The target is a DUF4258 domain-containing protein from Cyanophyceae. Its binding site spans one face of a helix, the neighboring strands and a few loop residues, and the binder is an antibody Fv.

Target sequence: MAWKAEQEKREWHPATHSNRCFDIEKRLRDEGLDVKLVEYARTTDSILKVACIFEGPDADPHAERWKSYQETD

Starting design: VH: EVQLQQSGAELVKPGSSVKISCKTSGDSFDVEIFNWVKQSHGKSLEWIGNINLEYGITRYNQKFKGKATLTVDKSSSTAYIQLNSLTSEDSAVYYCARRDIDDDDDDLEDYYYWGQGTTLTVSS VL: DIVMTQSPASLSASVGDTVTITCRASEFILSPATWYQQKQGGSPQLLVYADNNRDDAVPSRFSGSGSGTQFSLKINRLQPEDFGTYYCQHQTLSGSAFGGGTKLEIK

This is the structural model for those sequences.
Amino acid sequence: MAWKAEQEKREWHPATHSNRCFDIEKRLRDEGLDVKLVEYARTTDSILKVACIFEGPDADPHAERWKSYQETD
Amino acid sequence: EVQLQQSGAELVKPGSSVKISCKTSGDSFDVEIFNWVKQSHGKSLEWIGNINLEYGITRYNQKFKGKATLTVDKSSSTAYIQLNSLTSEDSAVYYCARRDIDDDDDDLEDYYYWGQGTTLTVSS
Amino acid sequence: DIVMTQSPASLSASVGDTVTITCRASEFILSPATWYQQKQGGSPQLLVYADNNRDDAVPSRFSGSGSGTQFSLKINRLQPEDFGTYYCQHQTLSGSAFGGGTKLEIK
């Protein structure tokens, strides 16, 4: 079944490609967060096609930090 | 078709080290991840860790930190596991397995491949 | 770390039987379990991944089900080539755990 953002309980961040998920992981960890990249999924967005999915003690699906990463043009 | 070819069987003495290789031939993908798995005789599969080919990012099962070191040679598409301070408990078959991700166009597709295994025997 | 507890450890069955192998995860997991078959002397072979997807070469008599902490592999109309050892796996990009295996033997 297709992945749905509204049903995702874990912290996730959109990206243009799956390999960008590793860049997001590095940035989060460099900020001192204990998180790890555990999976990715296809979004419905034509540009931000990938959802990078994170778990860990500091993972928080409601954190606003994801907005700053979406501006990585 | 992706093929994984592992280096040959090893017979070594306790206290030594060994390096096992896993060479890939075939298709290229957007994300290529080598996993290493241990299987002691008559026992289950144990995940050791993985390494991303492009970036060299490693992740380890806590049980194998200090025992195993994972590396890659990107130019030859070869992954390596080095096992240190060997004891008889390290005797096992070691598999490399790839999880590859293709995010071409609008699809995300996973592909899974296994090597043939490398038998390690640690004997006094 | 997530532990996968697989049962039964061994199972005797006849050709034509239907068998079910189960795995329990130590924590709630959101990803489906992956299932492998390993024949004597061979590498593990992927059977079922991501919900109930199968490689084209894998017969439809193999089916996976479950969610959360309980996962099952069902094999209908057992064939002679189905005897071997079966493993469940929880796999993520950052880690993996295997069940202890189920040896399926001919009765």

All structures and binding effects described here are computational predictions, not measurements. Heavy- and light-chain residues carry the prefixes H: and L:, target residues carry none, and numbering is sequential along each chain.

Initially, CDR-H1 and CDR-H2 gather around Phe22 on the helix, CDR-H3 covers Tyr40 to Arg42, and CDR-L3 lies along Lys36 to Tyr40. Each step mutates the working design, the best found so far.

## Step 1: Three loops

Taken as a set, H:V31T+H:D106T+L:L93D is predicted to disfavor binding strongly. Originally, H:Val31 touches the helix, H:Asp106 hydrogen-bonds through its backbone to Arg42, and L:Leu93 lies against Leu37 through Tyr40. The variant cannot be placed reliably. Burying a charge at L:93 is a plausible cost, though the mutations are not separated.

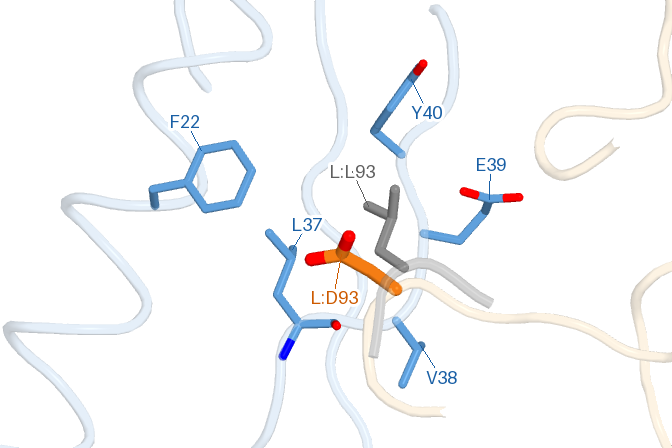
L:L93D overlaid on the earlier pose near Phe22 and Leu37 to Tyr40, with the old side chain gray, the new orange and target residues blue. In every panel, a dashed line is a polar contact in that particular model; only those that persist from model to model count as bonds in the text.

## Step 2: Two CDR-H3 positions

One would expect H:I101V+H:D106P to bind about as tightly as the working design. Valine keeps the Tyr40 contact and adds Phe22. Proline, which lacks an amide hydrogen, trades the backbone bond to Arg42 for packing against Arg42 and Val50, while H:Leu108 loses Val50. These changes may cancel, and neither mutation is kept.

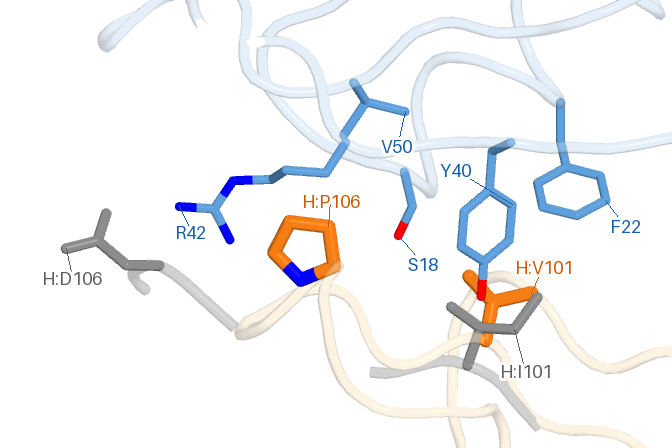
H:I101V+H:D106P near Phe22, Tyr40, Arg42 and Val50, with the old binder overlaid on the new pose.

## Step 3: Isoleucine and lysine in CDR-L3

In the L:T92I+L:L93K variant, predicted recognition is far poorer than in the working design. Both original residues touch Val38, and no dependable complex emerges without them. Lysine probably suits the largely nonpolar surroundings of L:93 badly, although isoleucine may contribute.

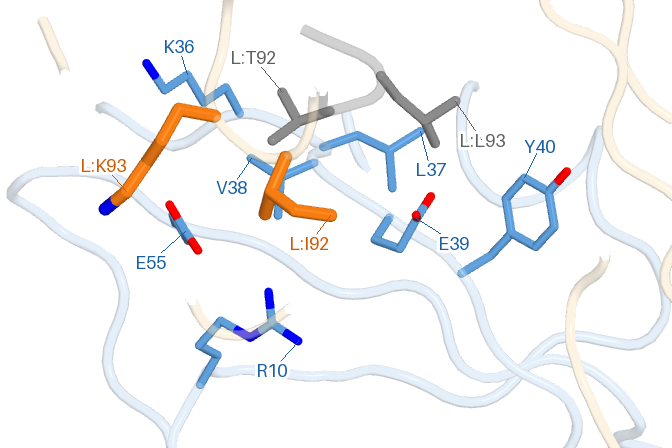
L:T92I+L:L93K overlaid on the earlier pose beside Lys36 to Tyr40.

## Step 4: Replacing two leucines

The predicted effect of H:L108Y+L:L30Q on binding is detrimental. H:Leu108 nestles among Tyr40, Ala41, Arg42 and Val50, and L:Leu30 meets Arg10. Tyrosine may be too bulky for that niche, but the variant's placement is too uncertain to tell.

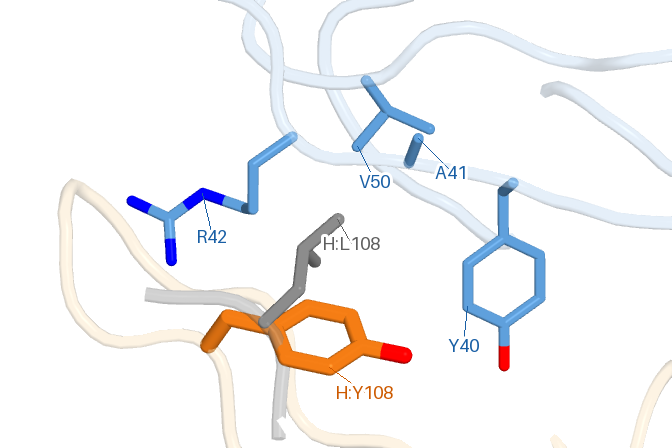
H:L108Y among Tyr40, Ala41, Arg42 and Val50.

## Step 5: Smaller side chains

Together, H:R59L+H:D105G+L:L93V is predicted to weaken binding greatly, and its pose is unresolved. Leucine cannot reproduce the salt bridge from H:Arg59 to Glu25, glycine may loosen the backbone that bonds to Lys49, and valine has less reach along the strand. Any of these could be responsible.

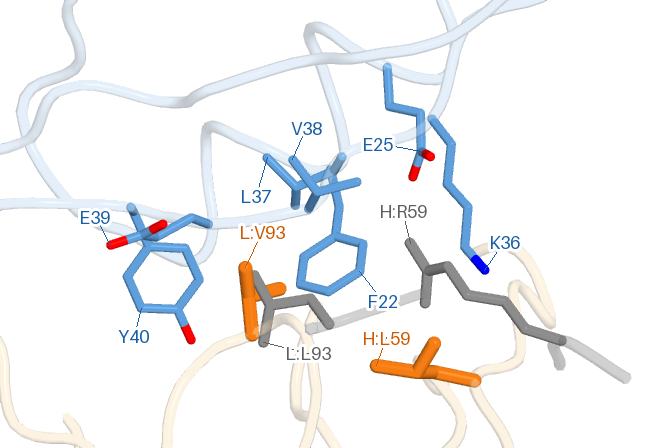
H:R59L+L:L93V near Phe22, Glu25 and Lys36 to Tyr40.

## Step 6: Leucine at L:92

The L:T92L variant is expected to bind about as tightly as the working design. Packing at this position shifts from Val38 to Glu39. H:Arg59 gains a hydrogen bond to the Leu37 backbone and L:Ser94 reaches Val38, but L:Leu93 loses its packing there and H:Leu108 leaves Ala41. The mutation is set aside.

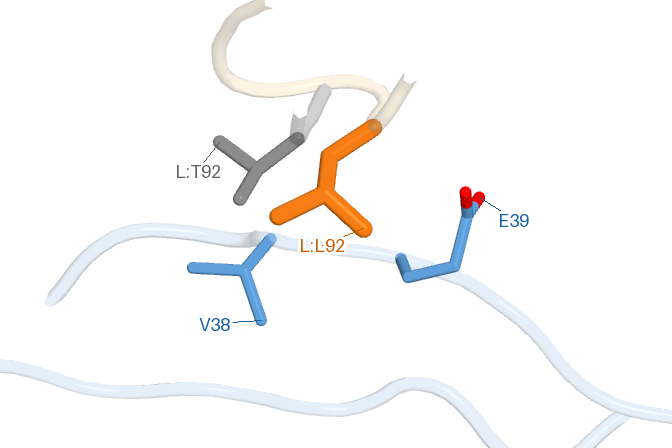
L:T92L beside Val38 and Glu39.

## Step 7: Methionine and phenylalanine

With H:I57M+L:L93F, modelled recognition roughly equals that of the working design. H:Ile57 only grazes Phe22, whereas methionine lies against Glu25, Lys26 and Arg29. L:Phe93 preserves the strand contacts and adds Phe22. The extra contacts bring no evident advantage, and the pair is not kept.

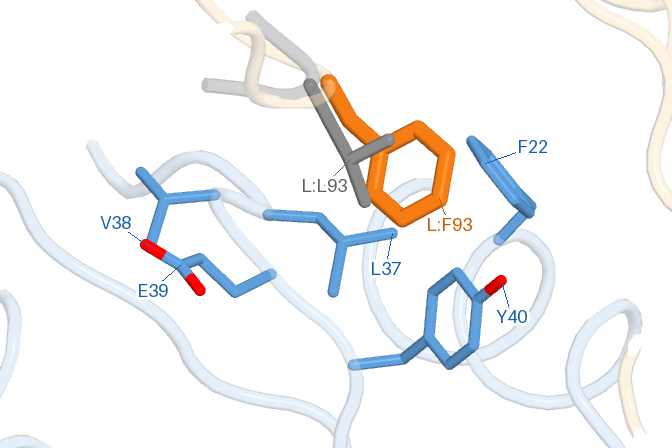
L:L93F beside Phe22 and Leu37 to Tyr40.

## Step 8: Arginine in CDR-L1

The computed effect of L:L30R on binding is about neutral. Like leucine, arginine rests against Arg10, but it brings two positive charges together. The site seems to tolerate this, perhaps because solvent screens them. The working design is unchanged.

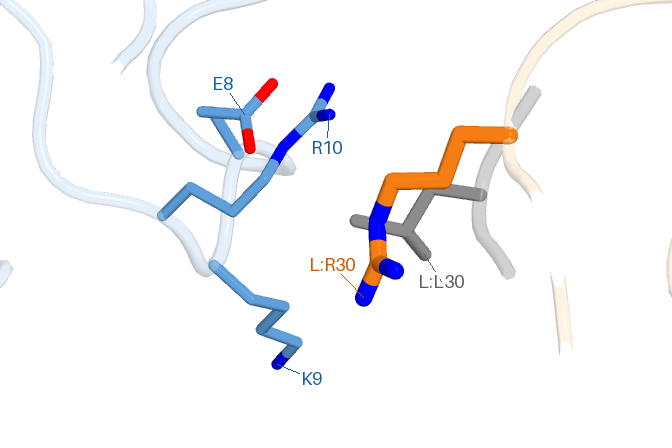
L:L30R near Glu8, Lys9 and Arg10.

## Step 9: Valine at H:101

Taken on its own, H:I101V appears binding-neutral in the prediction and is not adopted. Both side chains touch Tyr40, suggesting that isoleucine's extra carbon contributes little.

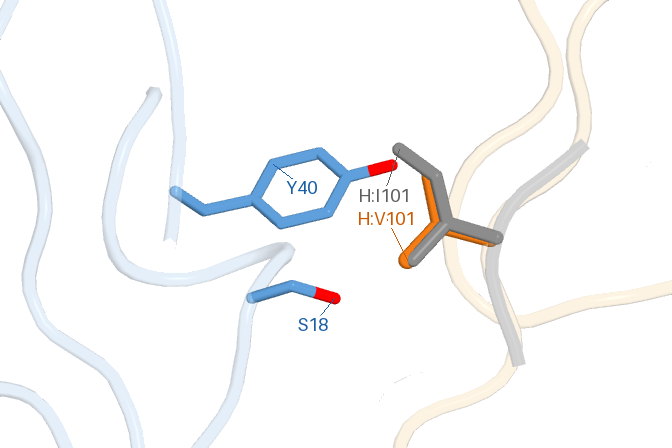
H:I101V near Ser18 and Tyr40.

## Step 10: Valine and proline in CDR-L3

One would expect L:T92V+L:L93P to bind more weakly than the working design. Both original residues contact Val38, and L:Leu93 also pairs with it backbone to backbone. Proline restricts the backbone and cannot donate a hydrogen bond, so it may disrupt this pairing, though there is no trustworthy pose to confirm it.

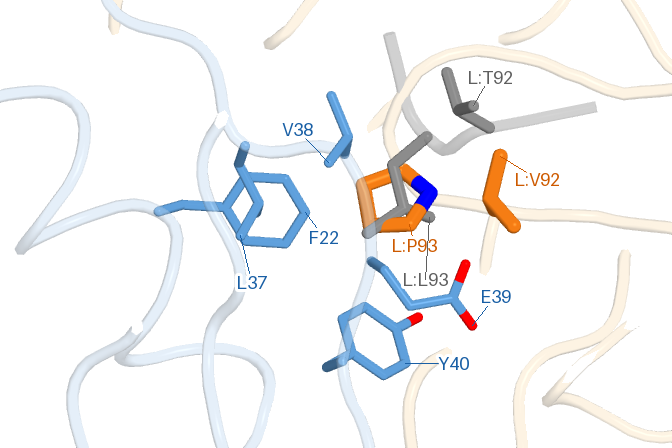
L:T92V+L:L93P near Phe22 and Leu37 to Tyr40.

## Step 11: Both CDR1 loops and L:93

In the H:D30E+L:L30R+L:L93I variant, predicted recognition improves, and it becomes the working design. H:Asp30 hardly reaches the target, whereas the longer glutamate contacts His17, Ser18 and Asn19, hydrogen-bonding to the last. L:Arg30 adds Lys9. L:Ile93 exchanges Glu39 for the nonpolar Phe22 and keeps the Val38 backbone bond. Elsewhere, L:Ser94 gains a bond to the Leu37 backbone and H:Leu108 loses Val50. L:L30R alone was neutral, which points toward the other two mutations without separating them.

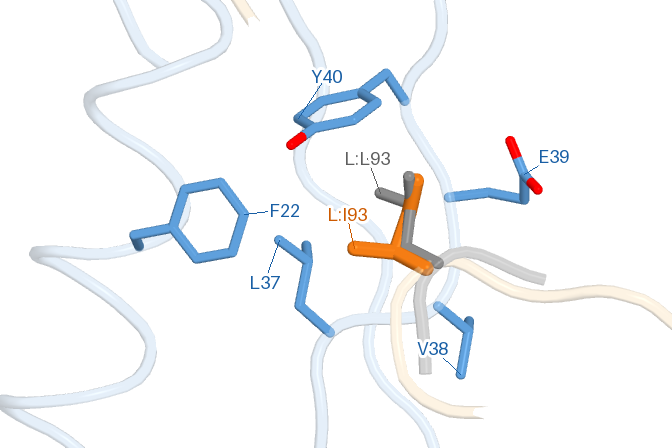
L:L93I beside Phe22 and Leu37 to Tyr40.

## Step 12: Leucine and proline in CDR-L3

The modelled effect of L:I93L+L:S94P on binding is unfavorable. Leucine still packs along the strand, but the backbone bond to Val38 disappears. Proline touches Val38 in place of serine's Lys36 contact and Leu37 hydrogen bond. Losing these two bonds plausibly outweighs new contacts on the helix.

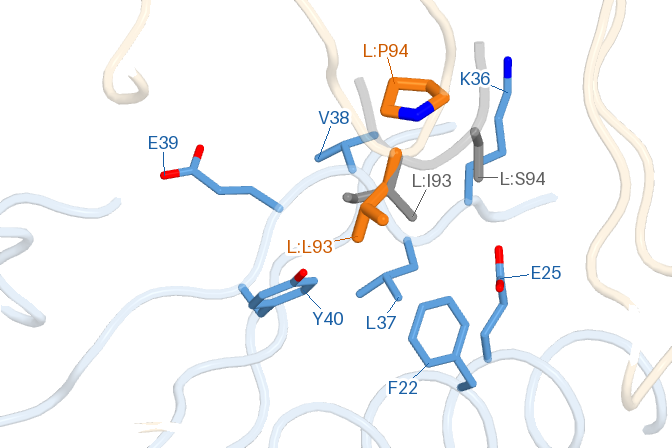
L:I93L+L:S94P near Phe22, Glu25 and Lys36 to Tyr40.

## Step 13: A ring at L:93

By itself, L:I93F is predicted to disfavor binding. Phenylalanine retains isoleucine's contacts and adds Glu39, while H:Ile33 gains Phe22 and H:Glu30 loses His17, Ser18 and its Asn19 bond. The local contacts do not explain the decline, though the larger ring may alter how the Fv sits.

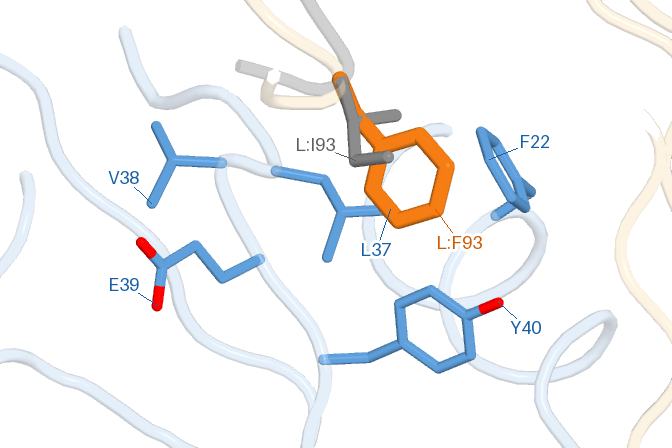
L:I93F beside Phe22 and Leu37 to Tyr40.

## Step 14: Two glutamates

One would expect H:D103E+L:S94E to bind far more weakly than the working design. H:Glu103 keeps the Ser18 hydrogen bonds and adds His17, and L:Glu94 forms a salt bridge with Lys36. However, the bonds from H:Asp103 to Lys49, L:Ser94 to Leu37 and H:Glu30 to Asn19 vanish. The longer side chains may fit poorly, but the contacts do not account for so large a drop.

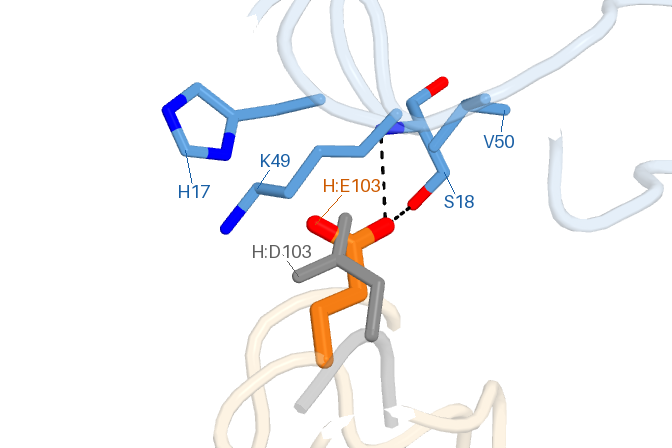
H:D103E near His17, Ser18, Lys49 and Val50.

## Step 15: Glycine in CDR-L2

In the L:D51G variant, computed recognition is essentially unchanged. Aspartate merely brushes Met1 and glycine makes no persistent contact, so the position seems peripheral. The mutation is not retained.

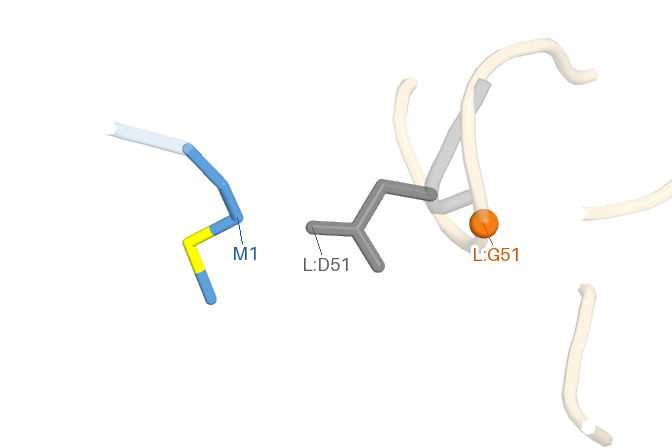
L:D51G near Met1.

## Step 16: Introducing two leucines

The predicted effect of H:I57L+L:T92L on binding is favorable, and both join the working design. Contact at H:57 moves from Phe22 to Glu25 and Lys26, whose aliphatic stems can accommodate leucine. H:Ile33 now meets Phe22, H:Tyr55 gains Asp23 and Lys26, and L:Leu92 spans Val38 and Glu39. H:Glu30 loses His17, Ser18 and its Asn19 bond, so these appear dispensable. The earlier neutrality of L:T92L suggests a role for H:Leu57, but the background has since changed.

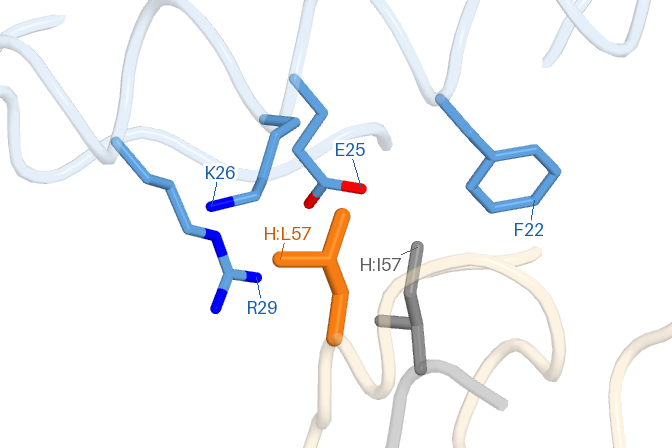
H:I57L beside Phe22, Glu25, Lys26 and Arg29.

## Step 17: A ring at H:101

Taken on its own, H:I101F is predicted to favor binding and is kept. Isoleucine touches only Tyr40, whereas phenylalanine bridges Tyr40 and Phe22. Valine also reached both in step 2 without benefit, so the broad aromatic surface probably matters. New backbone bonds link H:Asp107 to Arg42 and H:Leu108 to Tyr40, although H:Thr58 loses one to Arg29 and L:Ile93 leaves Tyr40.

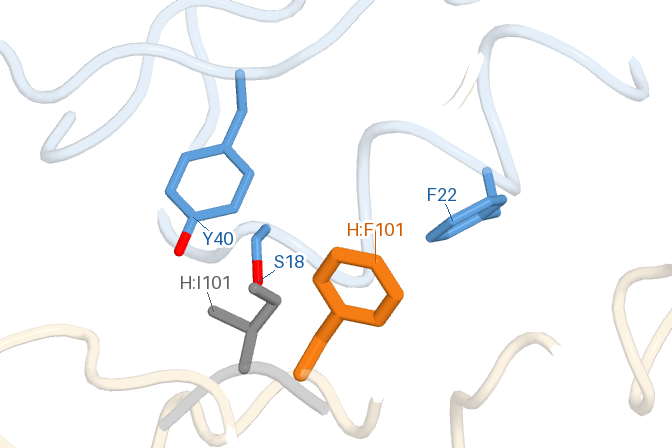
H:I101F near Ser18, Phe22 and Tyr40.

## The resulting interface

The best design carries H:D30E+H:I57L+H:I101F+L:L30R+L:T92L+L:L93I. It is predicted to bind far better than the start, with a confidently modelled interface.

Final design: VH: EVQLQQSGAELVKPGSSVKISCKTSGDSFEVEIFNWVKQSHGKSLEWIGNINLEYGLTRYNQKFKGKATLTVDKSSSTAYIQLNSLTSEDSAVYYCARRDFDDDDDDLEDYYYWGQGTTLTVSS VL: DIVMTQSPASLSASVGDTVTITCRASEFIRSPATWYQQKQGGSPQLLVYADNNRDDAVPSRFSGSGSGTQFSLKINRLQPEDFGTYYCQHQLISGSAFGGGTKLEIK

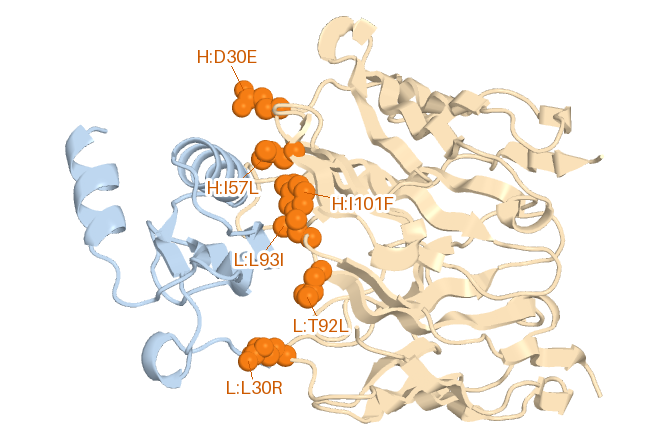
The final complex, with the target pale blue, the binder pale orange and side chains that differ from the start as orange spheres.

The predictions favor a nonpolar enclosure of Phe22, formed by H:Val31, H:Ile33, H:Tyr55 and L:Ile93, with a phenylalanine at H:101 that also reaches Tyr40. They favor leucines at H:57 and L:92 together, against the helix and strand respectively. Backbone hydrogen bonds anchor L:Ile93 and L:Ser94 to Val38, and H:Leu108 to Tyr40 and Arg42. Salt bridges join H:Arg59 to Glu25, H:Arg99 to Glu39 and H:Asp106 to Lys49, although none is tested alone.

L:30 and L:51 tolerate the changes tried, whereas CDR-L3 appears demanding. There the predictions favor isoleucine over phenylalanine at L:93 and retaining serine at L:94. On the evidence of combined mutations, they also favor avoiding charge or proline at either position, valine at L:93 and tyrosine at H:108.